Client: My target is a GntR family transcriptional regulator from Actinomycetes: MIASGTRLGEAELASRLSVSRTPIREALSRLAAEGLVELQPNRGARVATWSTDELREIFELRLRLEPYAVRQAVPKLGAGELAELDELAEAMLRIGRPGRHQDLTAIVDLNRRFHGLFIEAAGAAPLAAALRGVTHAAVVHQNFHDYAPDALLRSLNHHVEMVAAARAGDGDWAEAIMRAHLYNARATMIGVTA

My starting design is a 93-residue minibinder: NELADLQAELAGMSLADQIEEGERRLRPAKDRARDAQREHAKTGSQEALQQLTDAVIEAVVLIVFLDAVIAQYEAENGLHGKVEDAFNRRFFQ

Folding the sequences together gives this model.
């Protein structure tokens, strides 16, 4: 189902705030990259809305594509990429744990880069394009503040285990962990149907 | 207007403090928008849609404010783009 969000006209916002249209367009573009608005050609923007059914469909696509991309990536990851994956997984684990260093908003960019390294290493431009589209759409509904503490910890440890599998050259292992990781995220974002 | 009100409210602060305060407000505004998105996905309610719209407009005001203050701070300190680039990388890419 396609839900219609409230319209955010560039000219209207510019007039309302007594600024030119350029800073408005830039602000809307930045928020669109985060999935909070949807840009519309020649029509400005609207707030971004999603149905639960659409989010479920997004996870169905991720479950079919993303674990496969991880499996394909593992034999193609070089030492530099493995080192970066390690750093990202450890950084997310450090700032995700409860305590004064917790910064769940900062995890979003680290998470995007972690997943992106696997997707790009898989080496198939159509697969990467499809996953960037699907992953971008899902970012809107992902909020690490919504994870229960145990689900959050599982998510963080999945990153570490995926890297361990990648270092072992075991694409089947990495694929299995990515699939479990996506099931954990789905349960948080949509719930498990009774 | 909301931008002018924000500028007046924070005018007594240094530019560095205005940047810090704007950043401090931007995160919760975006979080409220995300919370409203999830509520609207569950219920379809007009109240959730209005909350989302209000939070997004607040975020727009804060980003426009921050861009202006950062540009002024950089001009006064000869930092041409360095502060804005760090902010953008942290929050938008």
């Amino acid at each position: 189902m396609i839900a219609s969000g409230t319209r955010l006209g560039e000219a209207e916002l510019a007039s309302r705030l007594s600024v030119s249209r350029t800073p408005i367009r830039e602000a809307l573009s930045r928020l669109a990259a985060e999935g909070l608005v949807e840009l519309q050609p020649n029509r400005g923007a609207r707030v971004a809305t999603w149905s639960t059914d659409e989010l479920r469909e997004i996870f169905e696509l991720r479950l079919r594509l993303e674990p496969y991309a991880v499996r394909q990536a593992v034999p193609k990851l070089g030492a530099g990429e493995l080192a970066e994956l390690d750093e990202l997984a450890e950084a997310m684990l450090r700032i995700g744990r409860p305590g004064r260093h917790q910064d769940l908003t900062a995890i979003v960019d680290l998470n995007r880069r972690f997943h992106g390294l696997f997707i790009e290493a898989a080496g198939a431009a159509p697969l990467a394009a499809a996953l960037r589209g699907v992953t971008h759409a899902a970012v809107v509904h992902q909020n690490f503040h919504d994870y229960a503490p145990d689900a959050l910890l599982r998510s963080l440890n999945h990153h570490v285990e995926m890297v361990a599998a990648a270092r072992a050259g075991d694409g089947d292992w990495a694929e299995a962990i990515m699939r479990a990781h996506l099931y954990n995220a789905r349960a948080t974002m949509i719930g498990v149907t009774a | 207007n909301e931008l002018a009100d924000l500028q007046a409210e924070l005018a007594g602060m240094s530019l560095a403090d205005q940047i810090e305060e704007g950043e401090r407000r931007l995160r919760p505004a975006k979080d409220r928008a995300r919370d409203a998105q999830r509520e609207h996905a569950k219920t379809g309610s007009q109240e959730a849609l209005q909350q989302l719209t209000d939070a997004v407009i607040e975020a727009v005001v804060l980003i426009v404010f921050l861009d202006a203050v950062i540009a002024q701070y950089e001009a006064e300190n000869g930092l041409h783009g360095k502060v804005e680039d760090a902010f953008n990388r942290r929050f938008f890419q």

What is the site like?

Consultant: The target offers nonpolar side chains such as Leu17, Leu31, Leu36 and Val47, alongside charged ones such as Glu26, Arg30, Glu34 and Asp146. The binder meets them mainly with its second and third helices. All the structures and binding outcomes we discuss come from computation, not experiment.

Client: What does changing the binder's aspartate 67 to leucine do, in helix 3?

Consultant: Predicted binding is essentially unchanged, so the starting design stays. Asp67 forms a salt bridge with target Arg30 but lies near the negative Glu26. Leucine simply rests against Glu26, so losing an attraction may offset losing a repulsion.

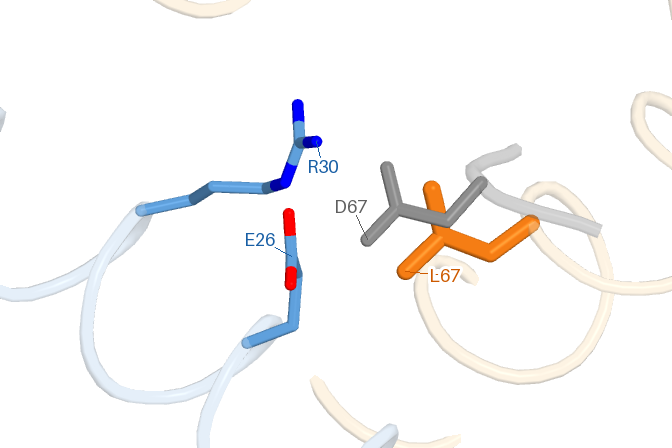
Aspartate 67 to leucine, with the old side chain gray, the new one orange, and target Glu26 and Arg30 blue. Only one of the repeated predictions is pictured each time, with dashes for its possible hydrogen bonds; the text goes by what most predictions agree on, which may be fewer bonds.

Client: What about arginine 34 to tyrosine in helix 2, with glutamine 46 to glutamate in helix 3?

Consultant: The predicted effect is positive, and this becomes the best design so far. Binder Arg34 makes a salt bridge with target Glu34. Tyrosine hydrogen-bonds to that glutamate instead and lays its ring against target Leu36, Ala137, Ala138 and His141. Binder residue 46 has no steady contact before or after, so tyrosine is the likelier cause, though this variant does not separate the replacements.

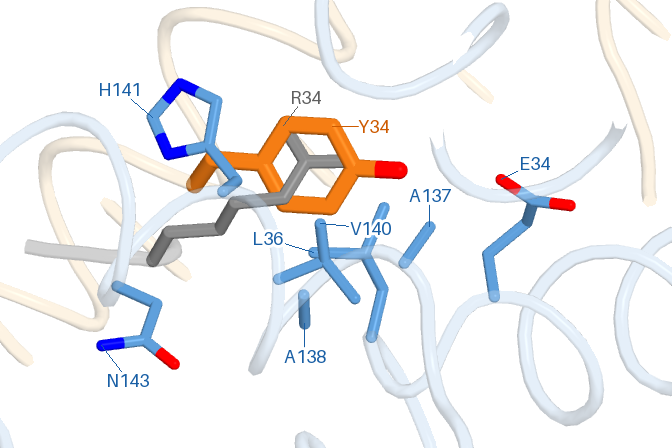
Arginine 34 to tyrosine, with target Glu34, Leu36, Ala137, Ala138 and His141.

Client: And asparagine 88 to tyrosine, in helix 4?

Consultant: It ranks about level with the best design so far and is not kept. Asparagine's hydrogen bond to target Arg30 gives way to a glancing contact. Binder Glu84 gains a salt bridge to that arginine, which may compensate.

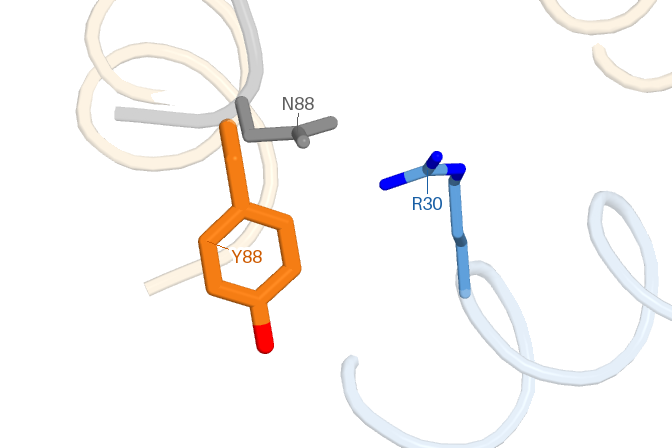
Asparagine 88 to tyrosine, beside target Arg30.

Client: How do alanine 59 to tryptophan and valine 64 to phenylalanine fare together, in helix 3?

Consultant: Predicted binding is greatly reduced, and both are dropped. Trp59 keeps alanine's contact with target Leu31 and adds Leu36, while Phe64 reaches beyond valine's partner, Pro23, to Val19, Ile24 and Ala27. However, binder Ile63 loses target Ala27 and Leu31. The added bulk may disturb how the helix sits, though neither replacement can be blamed alone.

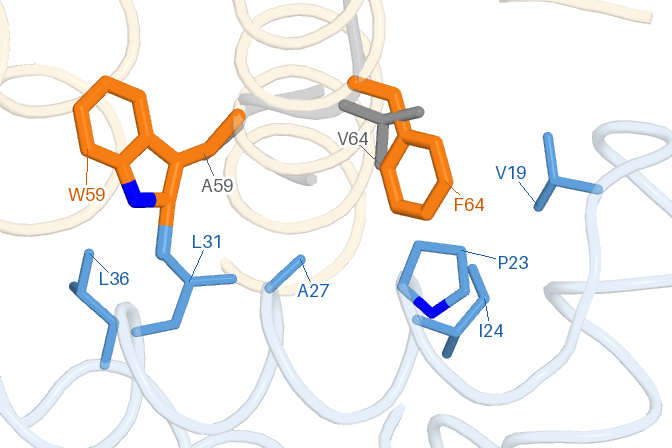
Alanine 59 to tryptophan and valine 64 to phenylalanine, with target Val19, Pro23, Ile24, Ala27, Leu31 and Leu36.

Client: What happens with leucine 52 to lysine, in the same helix?

Consultant: This variant ranks worse, so leucine stays. Lysine keeps the contact with target Val47, touches Leu36 and hydrogen-bonds to the backbone of Leu36 and Ala48. Meanwhile, binder Gln37 loses its bonds to the target backbone at Gly35 and Ala48. Placing a charge among nonpolar side chains probably costs more than the new bonds return.

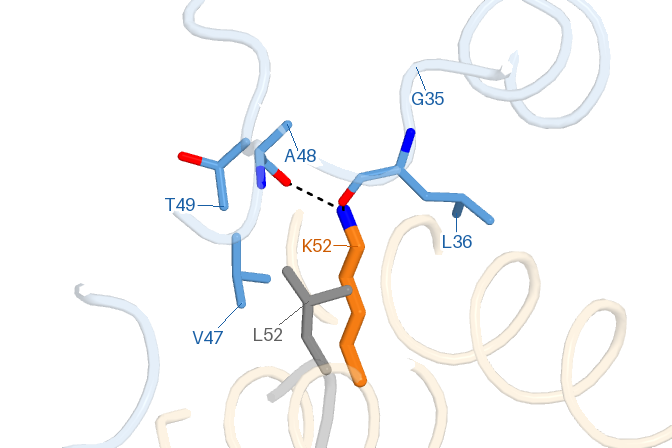
Leucine 52 to lysine, with target Gly35, Leu36, Val47 and Ala48.

Client: And isoleucine 63 to threonine with aspartate 67 to tyrosine, both in helix 3?

Consultant: The predicted effect is neutral, and neither is carried forward. Ile63 touches target Ala27 and Leu31, whereas the smaller threonine reaches only Ala27. Tyr67 lies against target Glu26, giving up both the Arg30 salt bridge and the charge repulsion. These changes may be minor, or they may cancel.

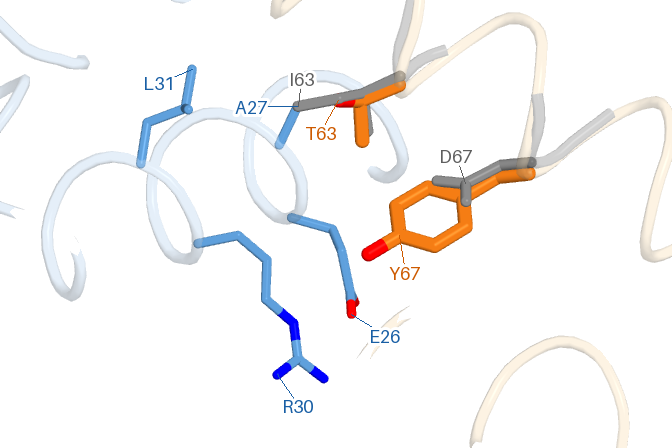
Isoleucine 63 to threonine and aspartate 67 to tyrosine, with target Glu26, Ala27, Arg30 and Leu31.

Client: What does arginine 38 to histidine do, in helix 2?

Consultant: It leaves predicted binding about the same, so arginine remains. Both side chains lie against target Gln142, His145 and Asp146. The salt bridge to Asp146 becomes a hydrogen bond, suggesting that a full positive charge is dispensable here.

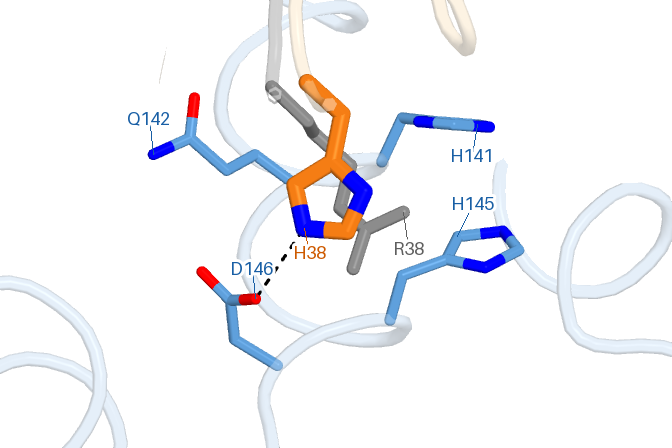
Arginine 38 to histidine, with target Gln142, His145 and Asp146.

Client: And methionine 13 to leucine, in a binder loop?

Consultant: The ranking hardly moves, and methionine stays. Neither residue makes a lasting contact with the target.

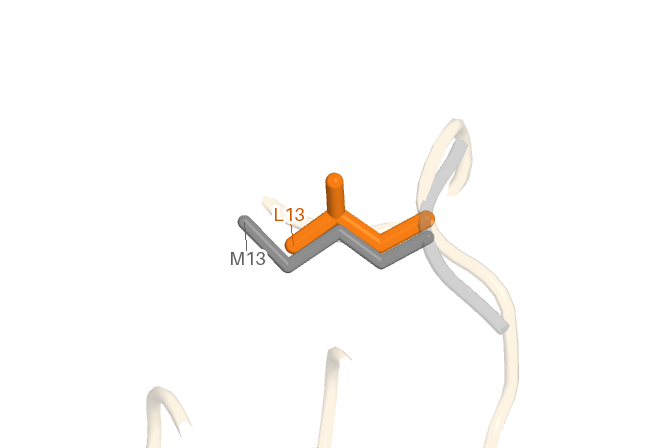
Methionine 13 to leucine, with no target residue near enough to draw.

Client: What about leucine 52 to phenylalanine?

Consultant: Predicted binding is improved, making this the best design so far. Leucine touches only target Val47, while the ring spans Leu36, Val37 and Val47. Binder Leu49 also gains contacts with target Arg7 and Val47, though a few others go, including binder Ala59 with target Leu31. A broad, uncharged ring seems to cover this nonpolar patch more fully.

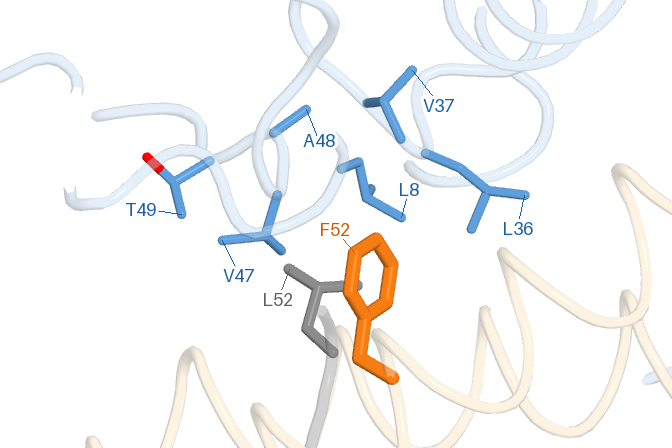
Leucine 52 to phenylalanine, with target Leu36, Val37 and Val47.

Client: How about glutamine 93 to phenylalanine, at the binder's C-terminus?

Consultant: It ranks about the same and is not adopted. Glutamine touches target Ala33 and hydrogen-bonds to the backbone of Arg132 and Thr135. Phenylalanine instead leans on target Arg112 and Arg132, while its own backbone keeps the bond to target Glu34. This looks like an even exchange of polar contacts for packing.

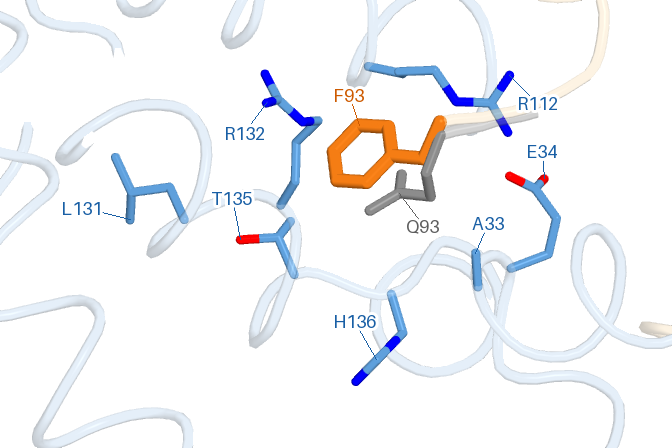
Glutamine 93 to phenylalanine, with target Ala33, Glu34, Arg112, Arg132 and Thr135.

Client: What follows from phenylalanine 52 to glutamine with isoleucine 63 to tyrosine?

Consultant: The predicted effect is strongly negative, so neither is kept. Gln52 retains target Val47 and bonds to the Ala48 backbone, but loses Leu36 and Val37. Tyr63 keeps target Ala27 and Leu31, adding Arg30 and a hydrogen bond to Glu34. Lost nonpolar coverage at 52 is a plausible cause, but bulk at 63 may contribute.

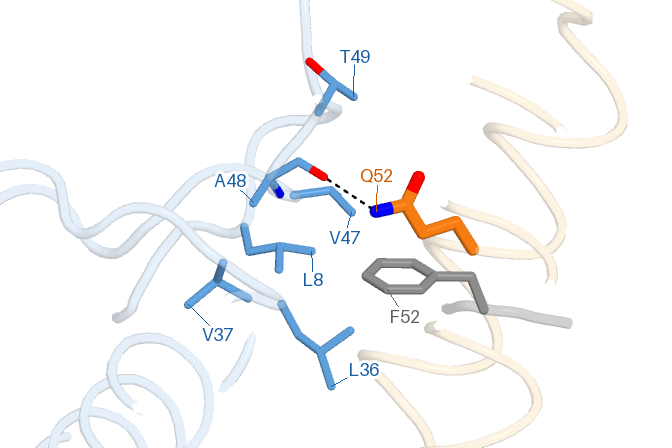
Phenylalanine 52 to glutamine, with target Leu36, Val37, Val47 and Ala48.

Client: And phenylalanine 52 to glutamate, alone?

Consultant: Predicted binding is reduced, and phenylalanine stays. Of the ring's target partners, glutamate keeps only Val47, and binder Gln37 loses its hold on target Leu36. With lysine also unfavorable, this patch appears to prefer a nonpolar partner to either charge.

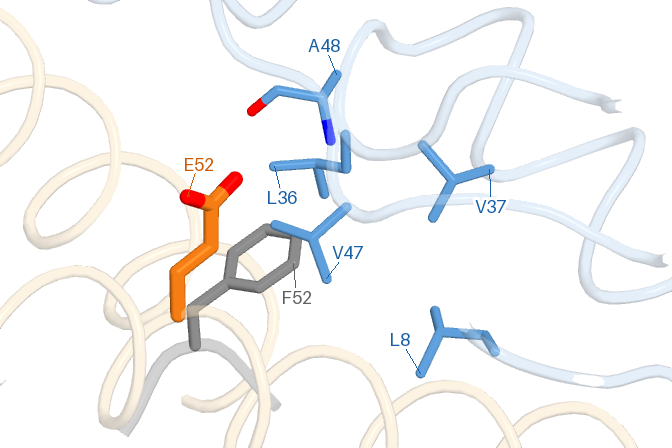
Phenylalanine 52 to glutamate, with target Leu36, Val37 and Val47.

Client: What does tyrosine 34 to histidine do?

Consultant: That variant ranks far worse and is discarded. Histidine still meets target Leu36 and His141, but loses Ala137, Ala138 and the hydrogen bond to Glu34. Binder Asp35 also loses its bond to target His141. The smaller, more polar ring probably fills this space poorly.

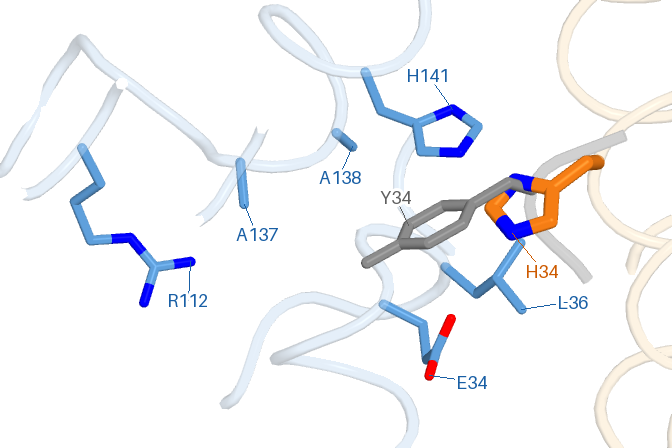
Tyrosine 34 to histidine, with target Glu34, Leu36, Ala137, Ala138 and His141.

Client: And glutamine 37 to arginine, in helix 2?

Consultant: It ranks better and becomes the best design so far. Glutamine touches target Leu36 and bonds to the backbone of Gly35, Leu36 and Ala48. Arginine keeps the Leu36 contact and the Ala48 bond, adds packing against Val47 and Ala138, and hydrogen-bonds to Gln142. Its long stem and polar tip seem suited to spanning these separate stretches of the target.

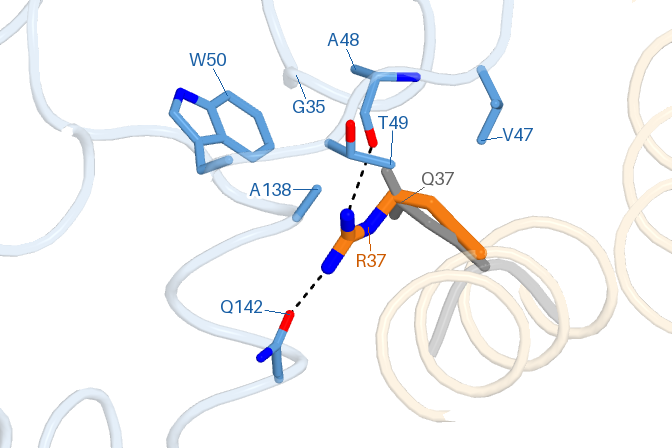
Glutamine 37 to arginine, with target Val47, Ala48, Ala138 and Gln142.

Client: What about tyrosine 34 to phenylalanine with aspartate 67 to glutamate?

Consultant: Predicted binding is practically unchanged, so neither is taken up. Phe34 loses the hydrogen bond to target Glu34 but preserves the ring's other contacts. Glu67 keeps the salt bridge with target Arg30 and no longer sits close to Glu26. The ring at 34 may matter more than its hydroxyl, although the second replacement could mask a loss.

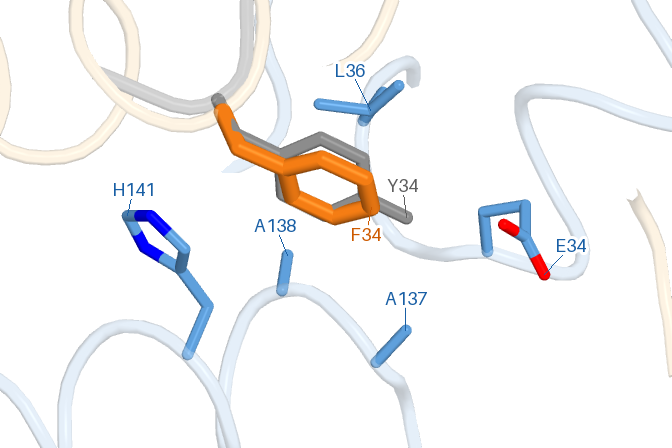
Tyrosine 34 to phenylalanine, with target Glu34, Leu36, Ala137, Ala138 and His141.

Client: How does isoleucine 63 to glutamate fare?

Consultant: Its predicted effect is negative, so isoleucine remains. Glutamate keeps target Ala27 and gains a salt bridge to Arg30, but loses Leu31. Binder Asn88 and Phe92 also lose their hydrogen bond and packing, respectively, with that arginine. The new charge pair apparently does not repay what it displaces.

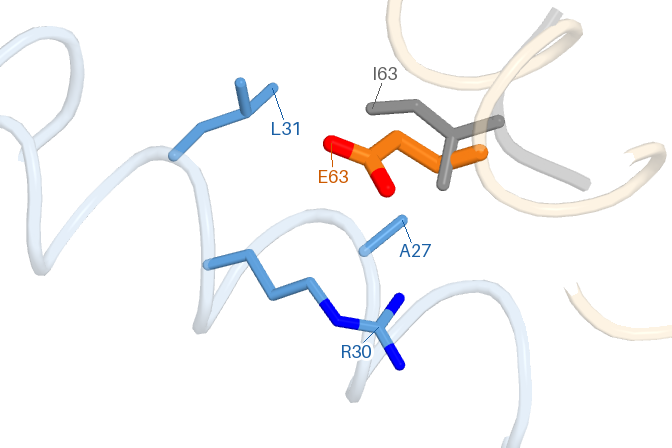
Isoleucine 63 to glutamate, with target Ala27, Arg30 and Leu31.

Client: And tyrosine 34 to glycine with phenylalanine 52 to valine?

Consultant: Predicted binding is sharply reduced, and both are rejected. Of tyrosine's target partners, glycine merely grazes His141, while valine keeps Val47 but loses Leu36 and Val37. Removing both rings probably strips away too much packing, and glycine may also loosen the helix. Their shares cannot be separated here.

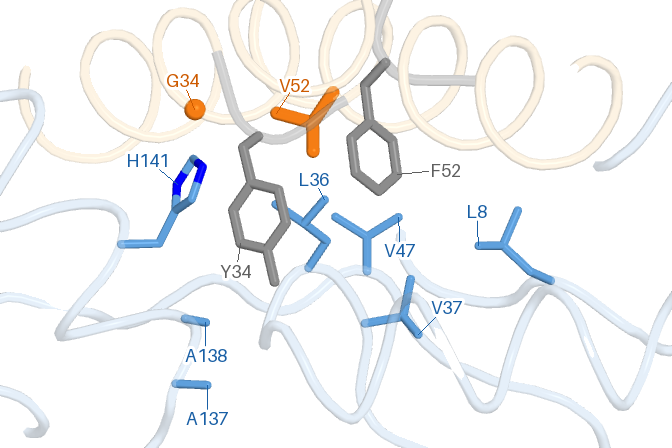
Tyrosine 34 to glycine and phenylalanine 52 to valine, with target Leu36, Val37, Val47, Ala137, Ala138 and His141.

Client: Which design is best overall?

Consultant: The one combining arginine 34 to tyrosine, glutamine 37 to arginine, glutamine 46 to glutamate and leucine 52 to phenylalanine: NELADLQAELAGMSLADQIEEGERRLRPAKDRAYDARREHAKTGSEEALQQFTDAVIEAVVLIVFLDAVIAQYEAENGLHGKVEDAFNRRFFQ

It ranks far better than the start, and its interface is predicted with confidence. In this model binder Glu46 forms a salt bridge with target Arg7, though no variant isolates its contribution.

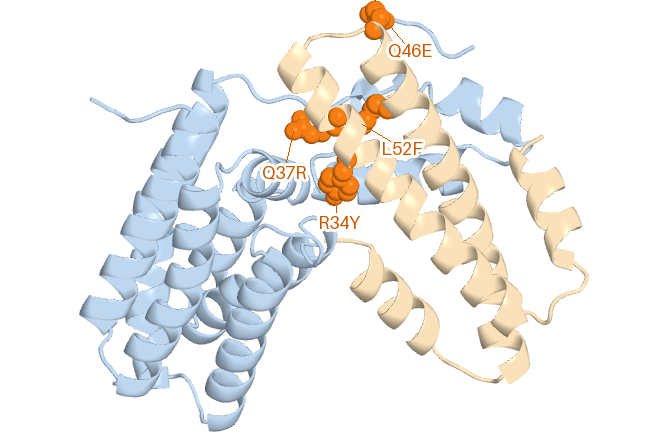
The whole final complex, with the target pale blue, the binder pale orange and side chains that differ from the start as orange spheres.

Client: So what does this target want from a binder?

Consultant: The predictions favor close packing around target Leu36, carried by binder positions 34, 37 and 52. At 34 they favor a tyrosine-sized ring reaching target Ala137, Ala138 and His141, with phenylalanine a possible substitute. At 52 they favor phenylalanine across target Leu36, Val37 and Val47, and at 37 an arginine linking the target's Ala48 backbone to Gln142. Isoleucine suits position 63, against target Ala27 and Leu31. Binder positions 13, 38, 67, 88 and 93 tolerate the replacements tried, without predicted gain.

The predictions argue against a smaller side chain at 34, either charge at 52, glutamate at 63, and large rings at 59 and 64 together. An added hydrogen bond or salt bridge is not expected to help if it costs the nonpolar packing around it.